# Nanobody mutations at the interface with a plasmid stabilization protein

The target is a plasmid stabilization protein from Pseudomonadota.

Target sequence: MTRARFTREARAEFLAQTAYYETLRKGLGARFRAEIEQAAQLAATFPLHGRPGPASTRSRLVADFPFKLVYAQADFGILIHAVAGDHQLPEYWLGRVRRNGT

Starting nanobody, numbered sequentially along the chain: AVQLQASGGGFVQPGGSLRLSCAASGFTFRRVYMGWFRQAPGKEREFVSAIIVALGITYYADSVKGRFTISRDNSKNTVYLQMNSLRAEDTATYYCAAGSPPGAKEAFSYAYWGQGTQVTVSS

Backbone model:
């Protein structure tokens, strides 16, 4: 059984965006969290279905929200390095992958 | 190439209505925020309204709440701004923009901008 884990930086991004969406509309943060968790589960279950990216990462789109999970395979399943906007450039998270490859 | 074409501006009396349109191409329409901003002469560009396109969830500046309505038509890759009960202070060039997270109300989140359409409210 594979598992999805978030790095400290990815969890911070997830929590910050969840809180921001909740300030925009009650319940939107909860909906975002649910879609992130579903995308993480699918990425752990089907890690090779993600779009290939730099540093042996893959990305998976989050349903309905303009975000993607950037992840790499690990011995326990997958490690999610970023909860990134669709159009954000990889240089902001690429150093995390190289420093925190666990 | 990304294109955003805003239209529907014009002259209108106070209390009148206008409907702006913004036709979008060159990106996945359901994967962006779409926003309207405005700029009057001598003033800074300000946020008016935005929509998370996939969800249809809308946001408004306080100055336009209850008077303006943003909507979209996914089949035409187009957003609309219905402006009712127009006032002289609504006079500005209106720009549509396409952007992405983190914030929907912040101009810096919008990478693509239309040329704008003039709205003039005067008696």
């Amino acid at each position: 059984m594979t598992r999805a884990r978030f790095t400290r930086e990815a969890r911070a991004e997830f929590l910050a965006q969840t809180a921001y969406y909740e300030t925009l509309r009650k319940g939107l943060g909860a909906r975002f969290r649910a879609e992130i968790e579903q995308a993480a589960q699918l990425a752990a279950t089907f890690p090779l279905h993600g779009r290939p990216g730099p540093a042996s990462t893959r990305s998976r789109l989050v349903a309905d929200f303009p975000f993607k999970l950037v992840y790499a395979q690990a011995d326990f399943g997958i490690l999610i390095h970023a909860v990134a906007g669709d159009h954000q450039l990889p240089e902001y998270w690429l150093g995390r992958v190289r420093r925190n490859g666990t | 190439a990304v294109q955003l074409q805003a239209s529907g501006g014009g002259f209108v009396q106070p209390g009148g209505s206008l409907r702006l349109s913004c036709a979008a191409s060159g990106f996945t329409f359901r994967r962006v925020y779409m926003g309207w901003f405005r700029q009057a002469p001598g003033k800074e560009r300000e946020f008016v309204s935005a929509i998370i396109v996939a969800l249809g969830i809308t946001y408004y500046a306080d100055s336009v709440k209850g008077r303006f309505t943003i909507s979209r038509d996914n089949s035409k890759n187009t957003v609309y701004l219905q402006m009712n009960s127009l006032r002289a202070e609504d006079t500005a060039t209106y720009y549509c923009a396409a952007g992405s997270p983190p914030g929907a109300k912040e101009a810096f989140s919008y990478a693509y901008w239309g040329q704008g359409t003039q709205v003039t409210v005067s008696s």

All structures and binding effects here are computed predictions, not measurements.

## The CDR3 tip and its neighbouring loops

The first step makes G103D in the binder's CDR3, where glycine only grazes target Y20. The variant scores below the starting design, which remains the running best. It has no reliable modelled pose, so the cause is uncertain, though the loop may need glycine's flexibility or small size.

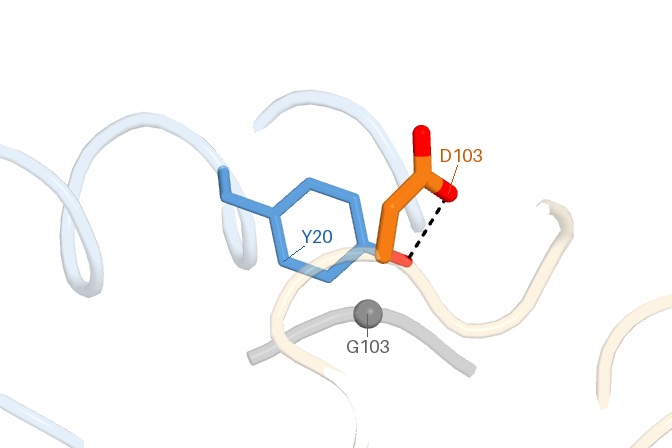
G103D beside target Y20, with the old residue in gray, the new side chain in orange and the target in blue. Only one of the repeated predictions is pictured each time, with dashes for its possible hydrogen bonds; the text counts only contacts that most of the models share.

P101M replaces a CDR3 proline that rests against target P66, F67 and G85. The predicted effect is negative, and the mutation is dropped. The variant cannot be placed with confidence, but a long methionine may need more room than this spot offers.

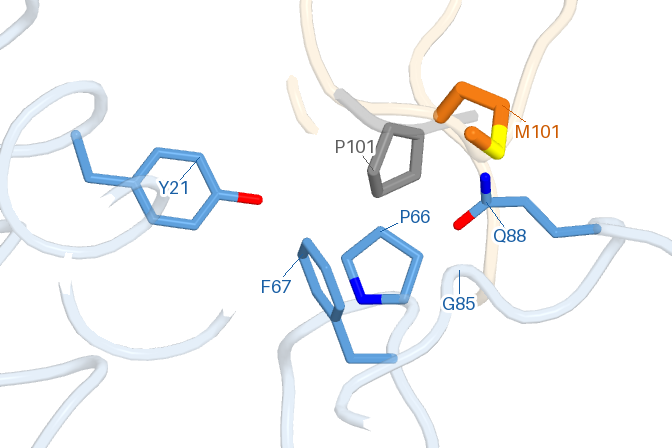
P101M, laid onto the earlier design's pose, with target Y21, P66, F67, G85 and Q88.

In CDR2, L55K puts a positive charge where leucine lies against target D64 and F65. This is expected to hurt, so leucine stays. No dependable structure emerges. Although lysine could in principle pair with D64, the site may prefer leucine's compact, nonpolar shape.

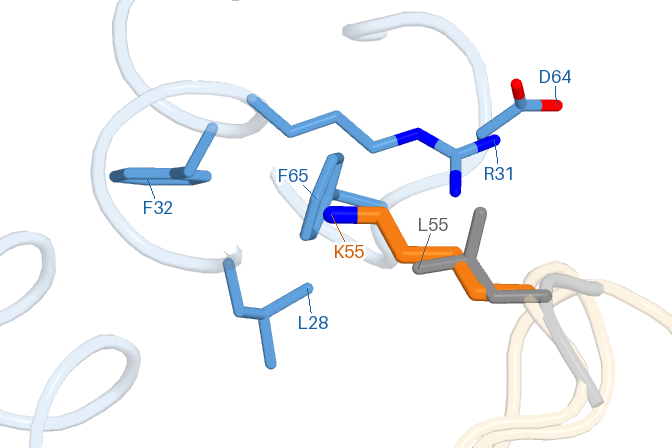
L55K, laid onto the earlier design's pose, with target L28, R31, F32, D64 and F65.

Y33M changes a CDR1 tyrosine that hydrogen-bonds to target Y21 and leans on target P66. The variant is predicted to bind more weakly than the running best and is set aside. Its pose is uncertain, but methionine has neither the hydroxyl nor the ring, and either loss could matter.

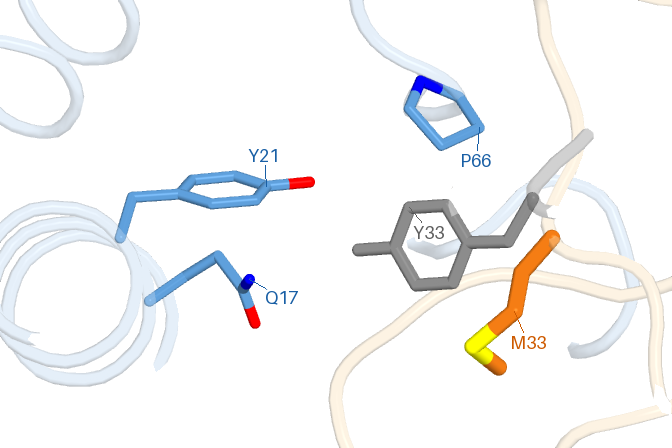
Y33M with target Q17, Y21 and P66.

Back in CDR3, A104L enlarges an alanine whose backbone hydrogen-bonds to target Y20. It scores far above the starting design and becomes the running best. Leucine keeps the backbone bond and also reaches target L24. The likely gain is the burial of nonpolar surface that alanine is too short to cover.

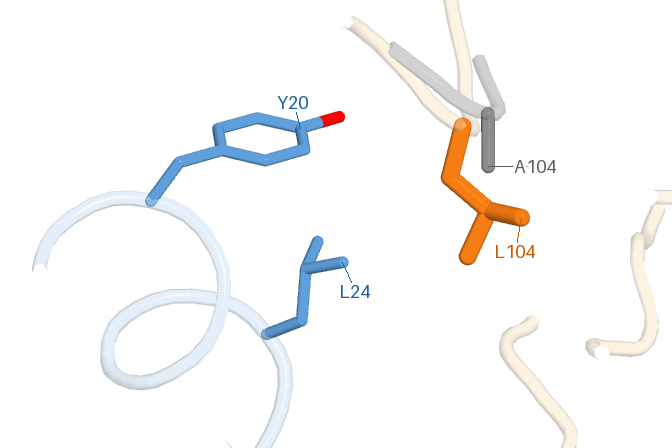
A104L with target Y20 and L24.

## CDR2 and the target's L24 to L28 stretch

With L104 in place, Y59F removes the hydroxyl from a CDR2 ring that sits against target L24. The predicted effect is positive, making A104L+Y59F the running best. Phenylalanine still meets L24, while binder I57 loses contact with target R25 and L28. The hydroxyl may fit poorly at the ring's tip, but the contacts do not explain the gain.

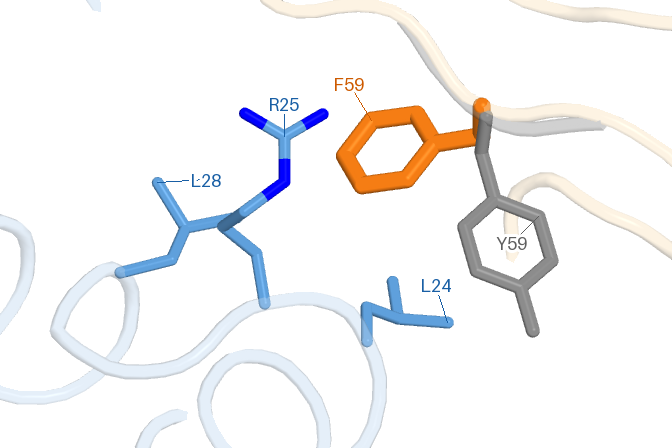
Y59F with target L24, R25 and L28.

I52E introduces an acid where a CDR2 isoleucine lightly brushes target Y21, L28, D64 and P66. The mutation is predicted to destabilize the complex greatly and is not kept. There is no trustworthy pose to inspect. Plausibly, glutamate is costly to bury among these largely nonpolar neighbours and is also repelled by D64.

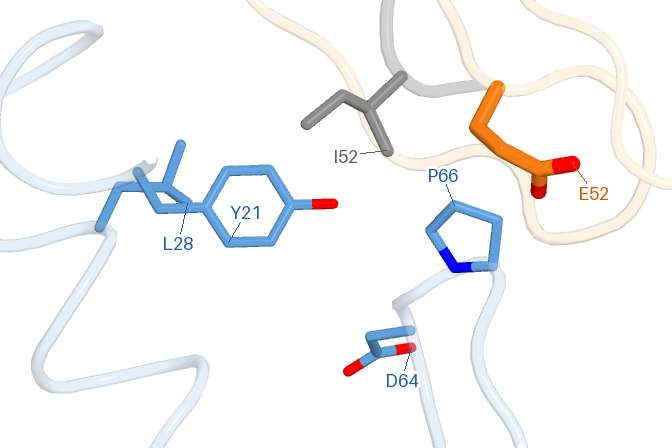
I52E among target Y21, L28, D64 and P66.

The next step, T58E, alters a CDR2 residue whose backbone hydrogen-bonds to target R25. It scores about level with the running best, which keeps its threonine. Glutamate makes the same bond and adds no salt bridge to the arginine. A contact made through the main chain probably depends little on the side chain.

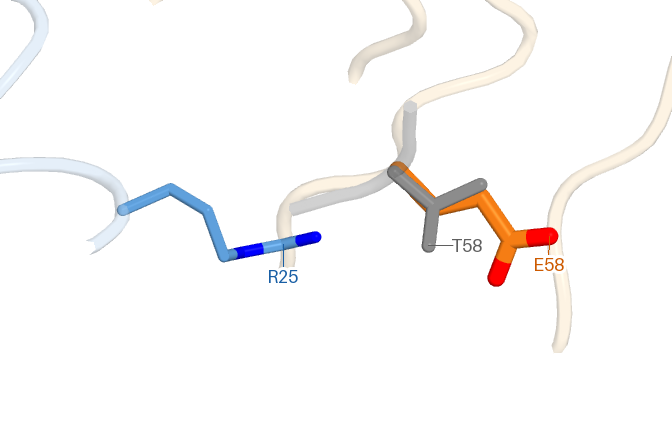
T58E beside target R25.

## The target's loops around D64 and D86

R31K exchanges one positive residue for another in CDR1. The binder's arginine lies against target L61 and D86, forms a salt bridge with D86, and hydrogen-bonds to the target backbone at V62, F65 and F67. The lysine variant is predicted to bind far more weakly and is discarded. Only the salt bridge survives, which suggests that charge is not enough. Arginine's flat guanidinium group can donate hydrogen bonds across a span that lysine's amine cannot cover.

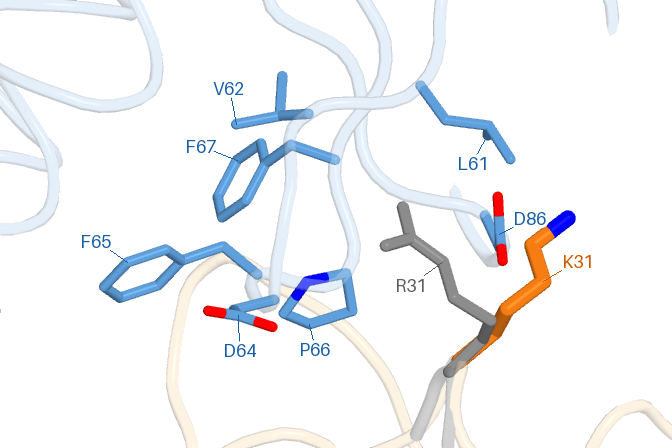
Binder R31K with target L61, V62, F65, F67 and D86.

R31I puts a branched, nonpolar side chain in place of the same arginine, with its bonds to the target backbone and D86. The predicted effect is strongly negative, and arginine stays. The modelled placement is unreliable, but isoleucine's side chain can supply neither hydrogen bonds nor charge, a likely reason for the loss.

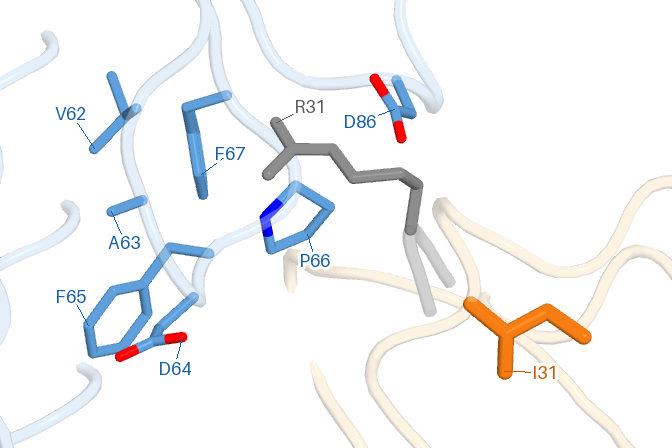
Binder R31I with the target stretch from V62 to F67 and target D86.

L55F swaps the CDR2 leucine next to target D64 and F65 for an aromatic ring. It scores far below the running best and is dropped. Phenylalanine keeps both neighbours and also touches the target's own R31, while binder K105 loses its contact with target L24. The larger ring may shift how the binder sits. Together with L55K, this points to a site suited to leucine's size and shape.

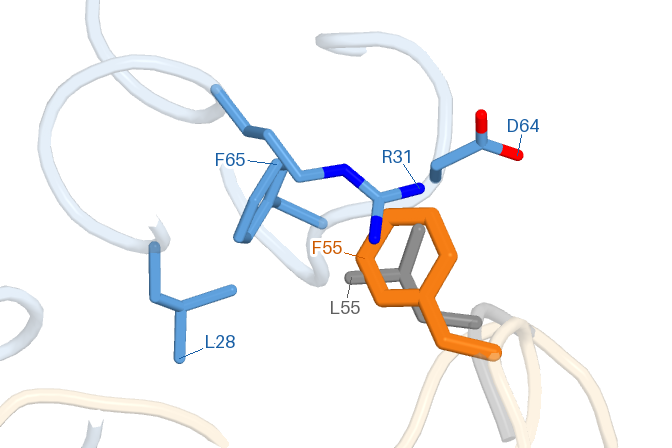
L55F with target L28, R31, D64 and F65.

R31V places a small valine where the binder's arginine reaches target L61, D86 and the backbone of V62, F65 and F67. This is expected to hurt considerably, so the running best is unchanged. No pose can be assigned with confidence. Valine is presumably too short and too nonpolar to replace those interactions.

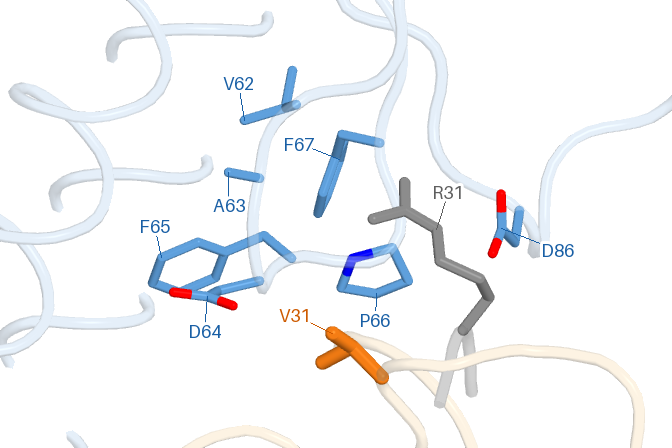
Binder R31V facing target V62 through F67 and D86.

In CDR3, S100N lengthens a serine that makes only glancing contact with target H87. The variant is predicted to bind much more weakly and is not carried forward. Yet asparagine fits against target P66 and H87 and makes a backbone hydrogen bond to H87, and binder Y33 gains packing against target Y21. These contacts do not explain the loss, and they show that a busier interface need not score higher.

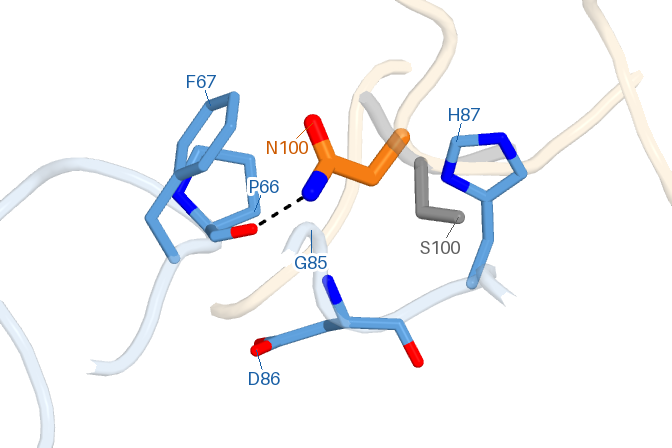
S100N with target P66, F67, G85, D86 and H87.

## The target helix at Y20 and L24

F59N trades the CDR2 ring resting on target L24 for a small polar amide. The predicted effect is roughly neutral, and F59 is retained. Asparagine only skims L24 and binder K105 loses its hold on that residue, but binder I57 regains target R25 and L28. These changes may offset one another, so a ring does not seem essential here.

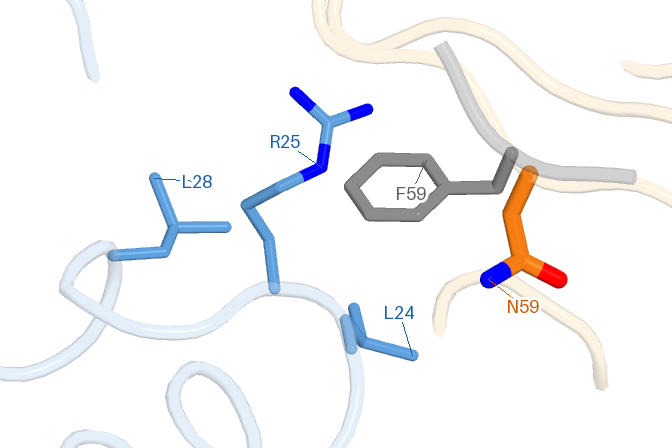
F59N with target L24, R25 and L28.

E106G removes a CDR3 side chain that has only faint contact with target Y20. The variant scores about the same as the running best, which keeps E106. Glycine makes no lasting contact with the target, and the glutamate probably contributes little to begin with.

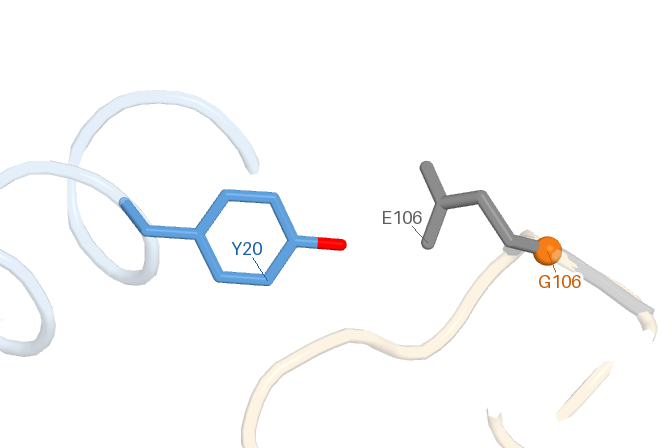
E106G near target Y20.

## CDR1 and CDR3 around target P66

R31Y substitutes a ring and a hydroxyl for the binder arginine that links target D86 with the backbone of V62, F65 and F67. It is predicted to destabilize the complex markedly and is left out. Tyrosine retains only the contact with target L61. Bulk and a hydroxyl apparently cannot stand in for the charged hydrogen-bond network.

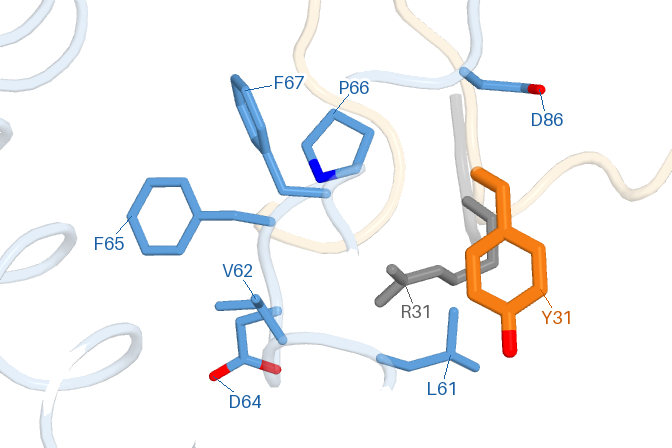
Binder R31Y with target L61, V62, F65, F67 and D86.

P101G strips the ring from the CDR3 proline that lies against target P66, F67 and G85. This variant is predicted to bind more tightly, and the running best becomes A104L+Y59F+P101G. Glycine only brushes those residues, along with target Q17, Y21 and Q88. Its binder neighbour S100, however, now settles against target P66 and G85 and hydrogen-bonds to the backbone of target D86. A smaller, more flexible residue probably lets the loop seat closer, which also fits the lower score of bulky P101M.

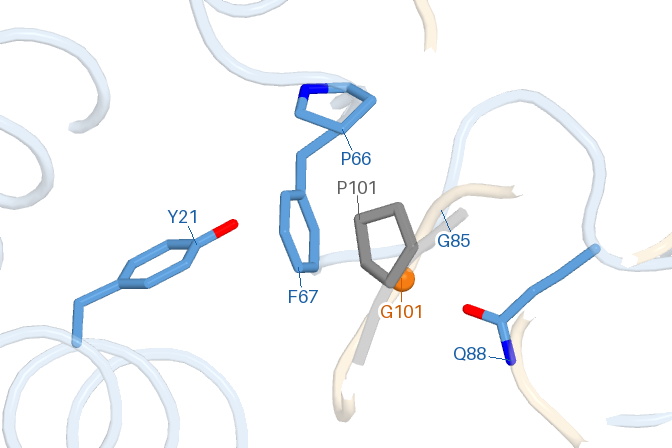
P101G with target Y21, P66, F67, G85 and Q88.

On that background, Y33F takes the hydroxyl off the CDR1 tyrosine that bonds to target Y21 and rests on target P66. It scores below the running best, so tyrosine stays. The ring still meets P66, and binder G101 gains a backbone-to-backbone hydrogen bond with that residue, but the bond to Y21 is gone. Since Y33M also lacks the hydroxyl, that bond is the likely common factor.

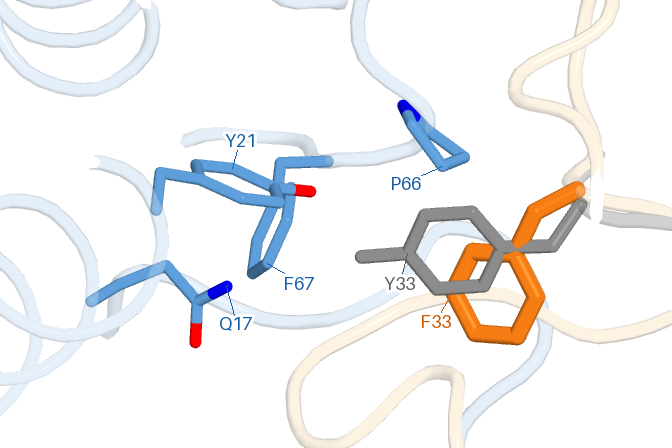
Y33F with target Q17, Y21, P66 and F67.

R31L puts leucine where the binder's arginine touches target L61, pairs with D86 and bonds to the backbone of V62, F65 and F67. The predicted effect is large and negative, and the mutation is not adopted. Leucine keeps only L61. Elsewhere, binder S100 no longer presses against target D86, and target H87 loses binder Y112 while gaining binder A111. As with the other replacements here, the missing arginine hydrogen bonds are the probable cause.

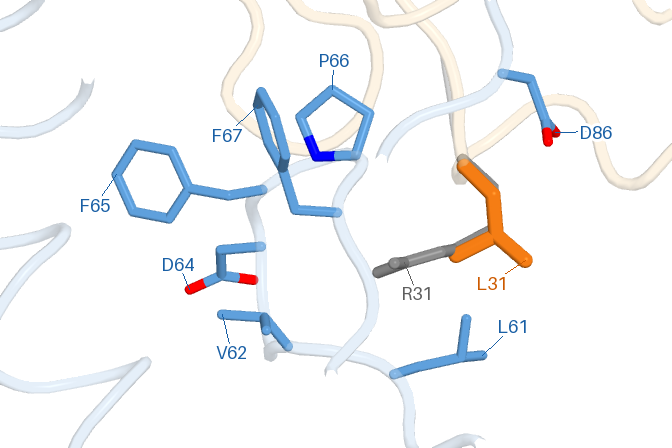
Binder R31L with target L61, V62, F65, F67 and D86.

## The whole interface

The overall best design is A104L+Y59F+P101G. It scores far above the start, and its interface is modelled with confidence.

Final sequence: AVQLQASGGGFVQPGGSLRLSCAASGFTFRRVYMGWFRQAPGKEREFVSAIIVALGITFYADSVKGRFTISRDNSKNTVYLQMNSLRAEDTATYYCAAGSGPGLKEAFSYAYWGQGTQVTVSS

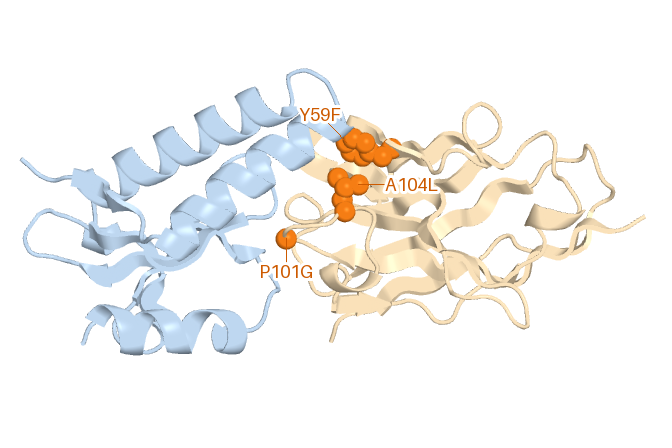
The final complex, with the target in pale blue, the binder in pale orange and the side chains that differ from the start as orange spheres.

The predictions favor arginine at binder position 31, where it pairs with target D86 and bonds to the target backbone at V62, F65 and F67. Lysine, isoleucine, valine, tyrosine and leucine all score far below it. They also favor tyrosine at binder position 33, for its hydrogen bond to target Y21, and mid-sized aliphatic side chains in CDR2, namely I52 and L55.

Along the target helix, leucine at binder position 104 gives the largest predicted gain, covering target L24 while its backbone holds target Y20. Phenylalanine is preferred to tyrosine at binder position 59, although asparagine does about as well as phenylalanine. Near target P66 and G85 to H87, the predictions favor small binder residues, with serine at 100 and glycine at 101.

Binder positions 58 and 106 tolerate the mutations tried, with no predicted benefit. The binder changes expected to hurt are replacing R31, losing the Y33 hydroxyl, adding bulk at 55, 100 or 101, and placing an acid at 52 or 103 or a lysine at 55.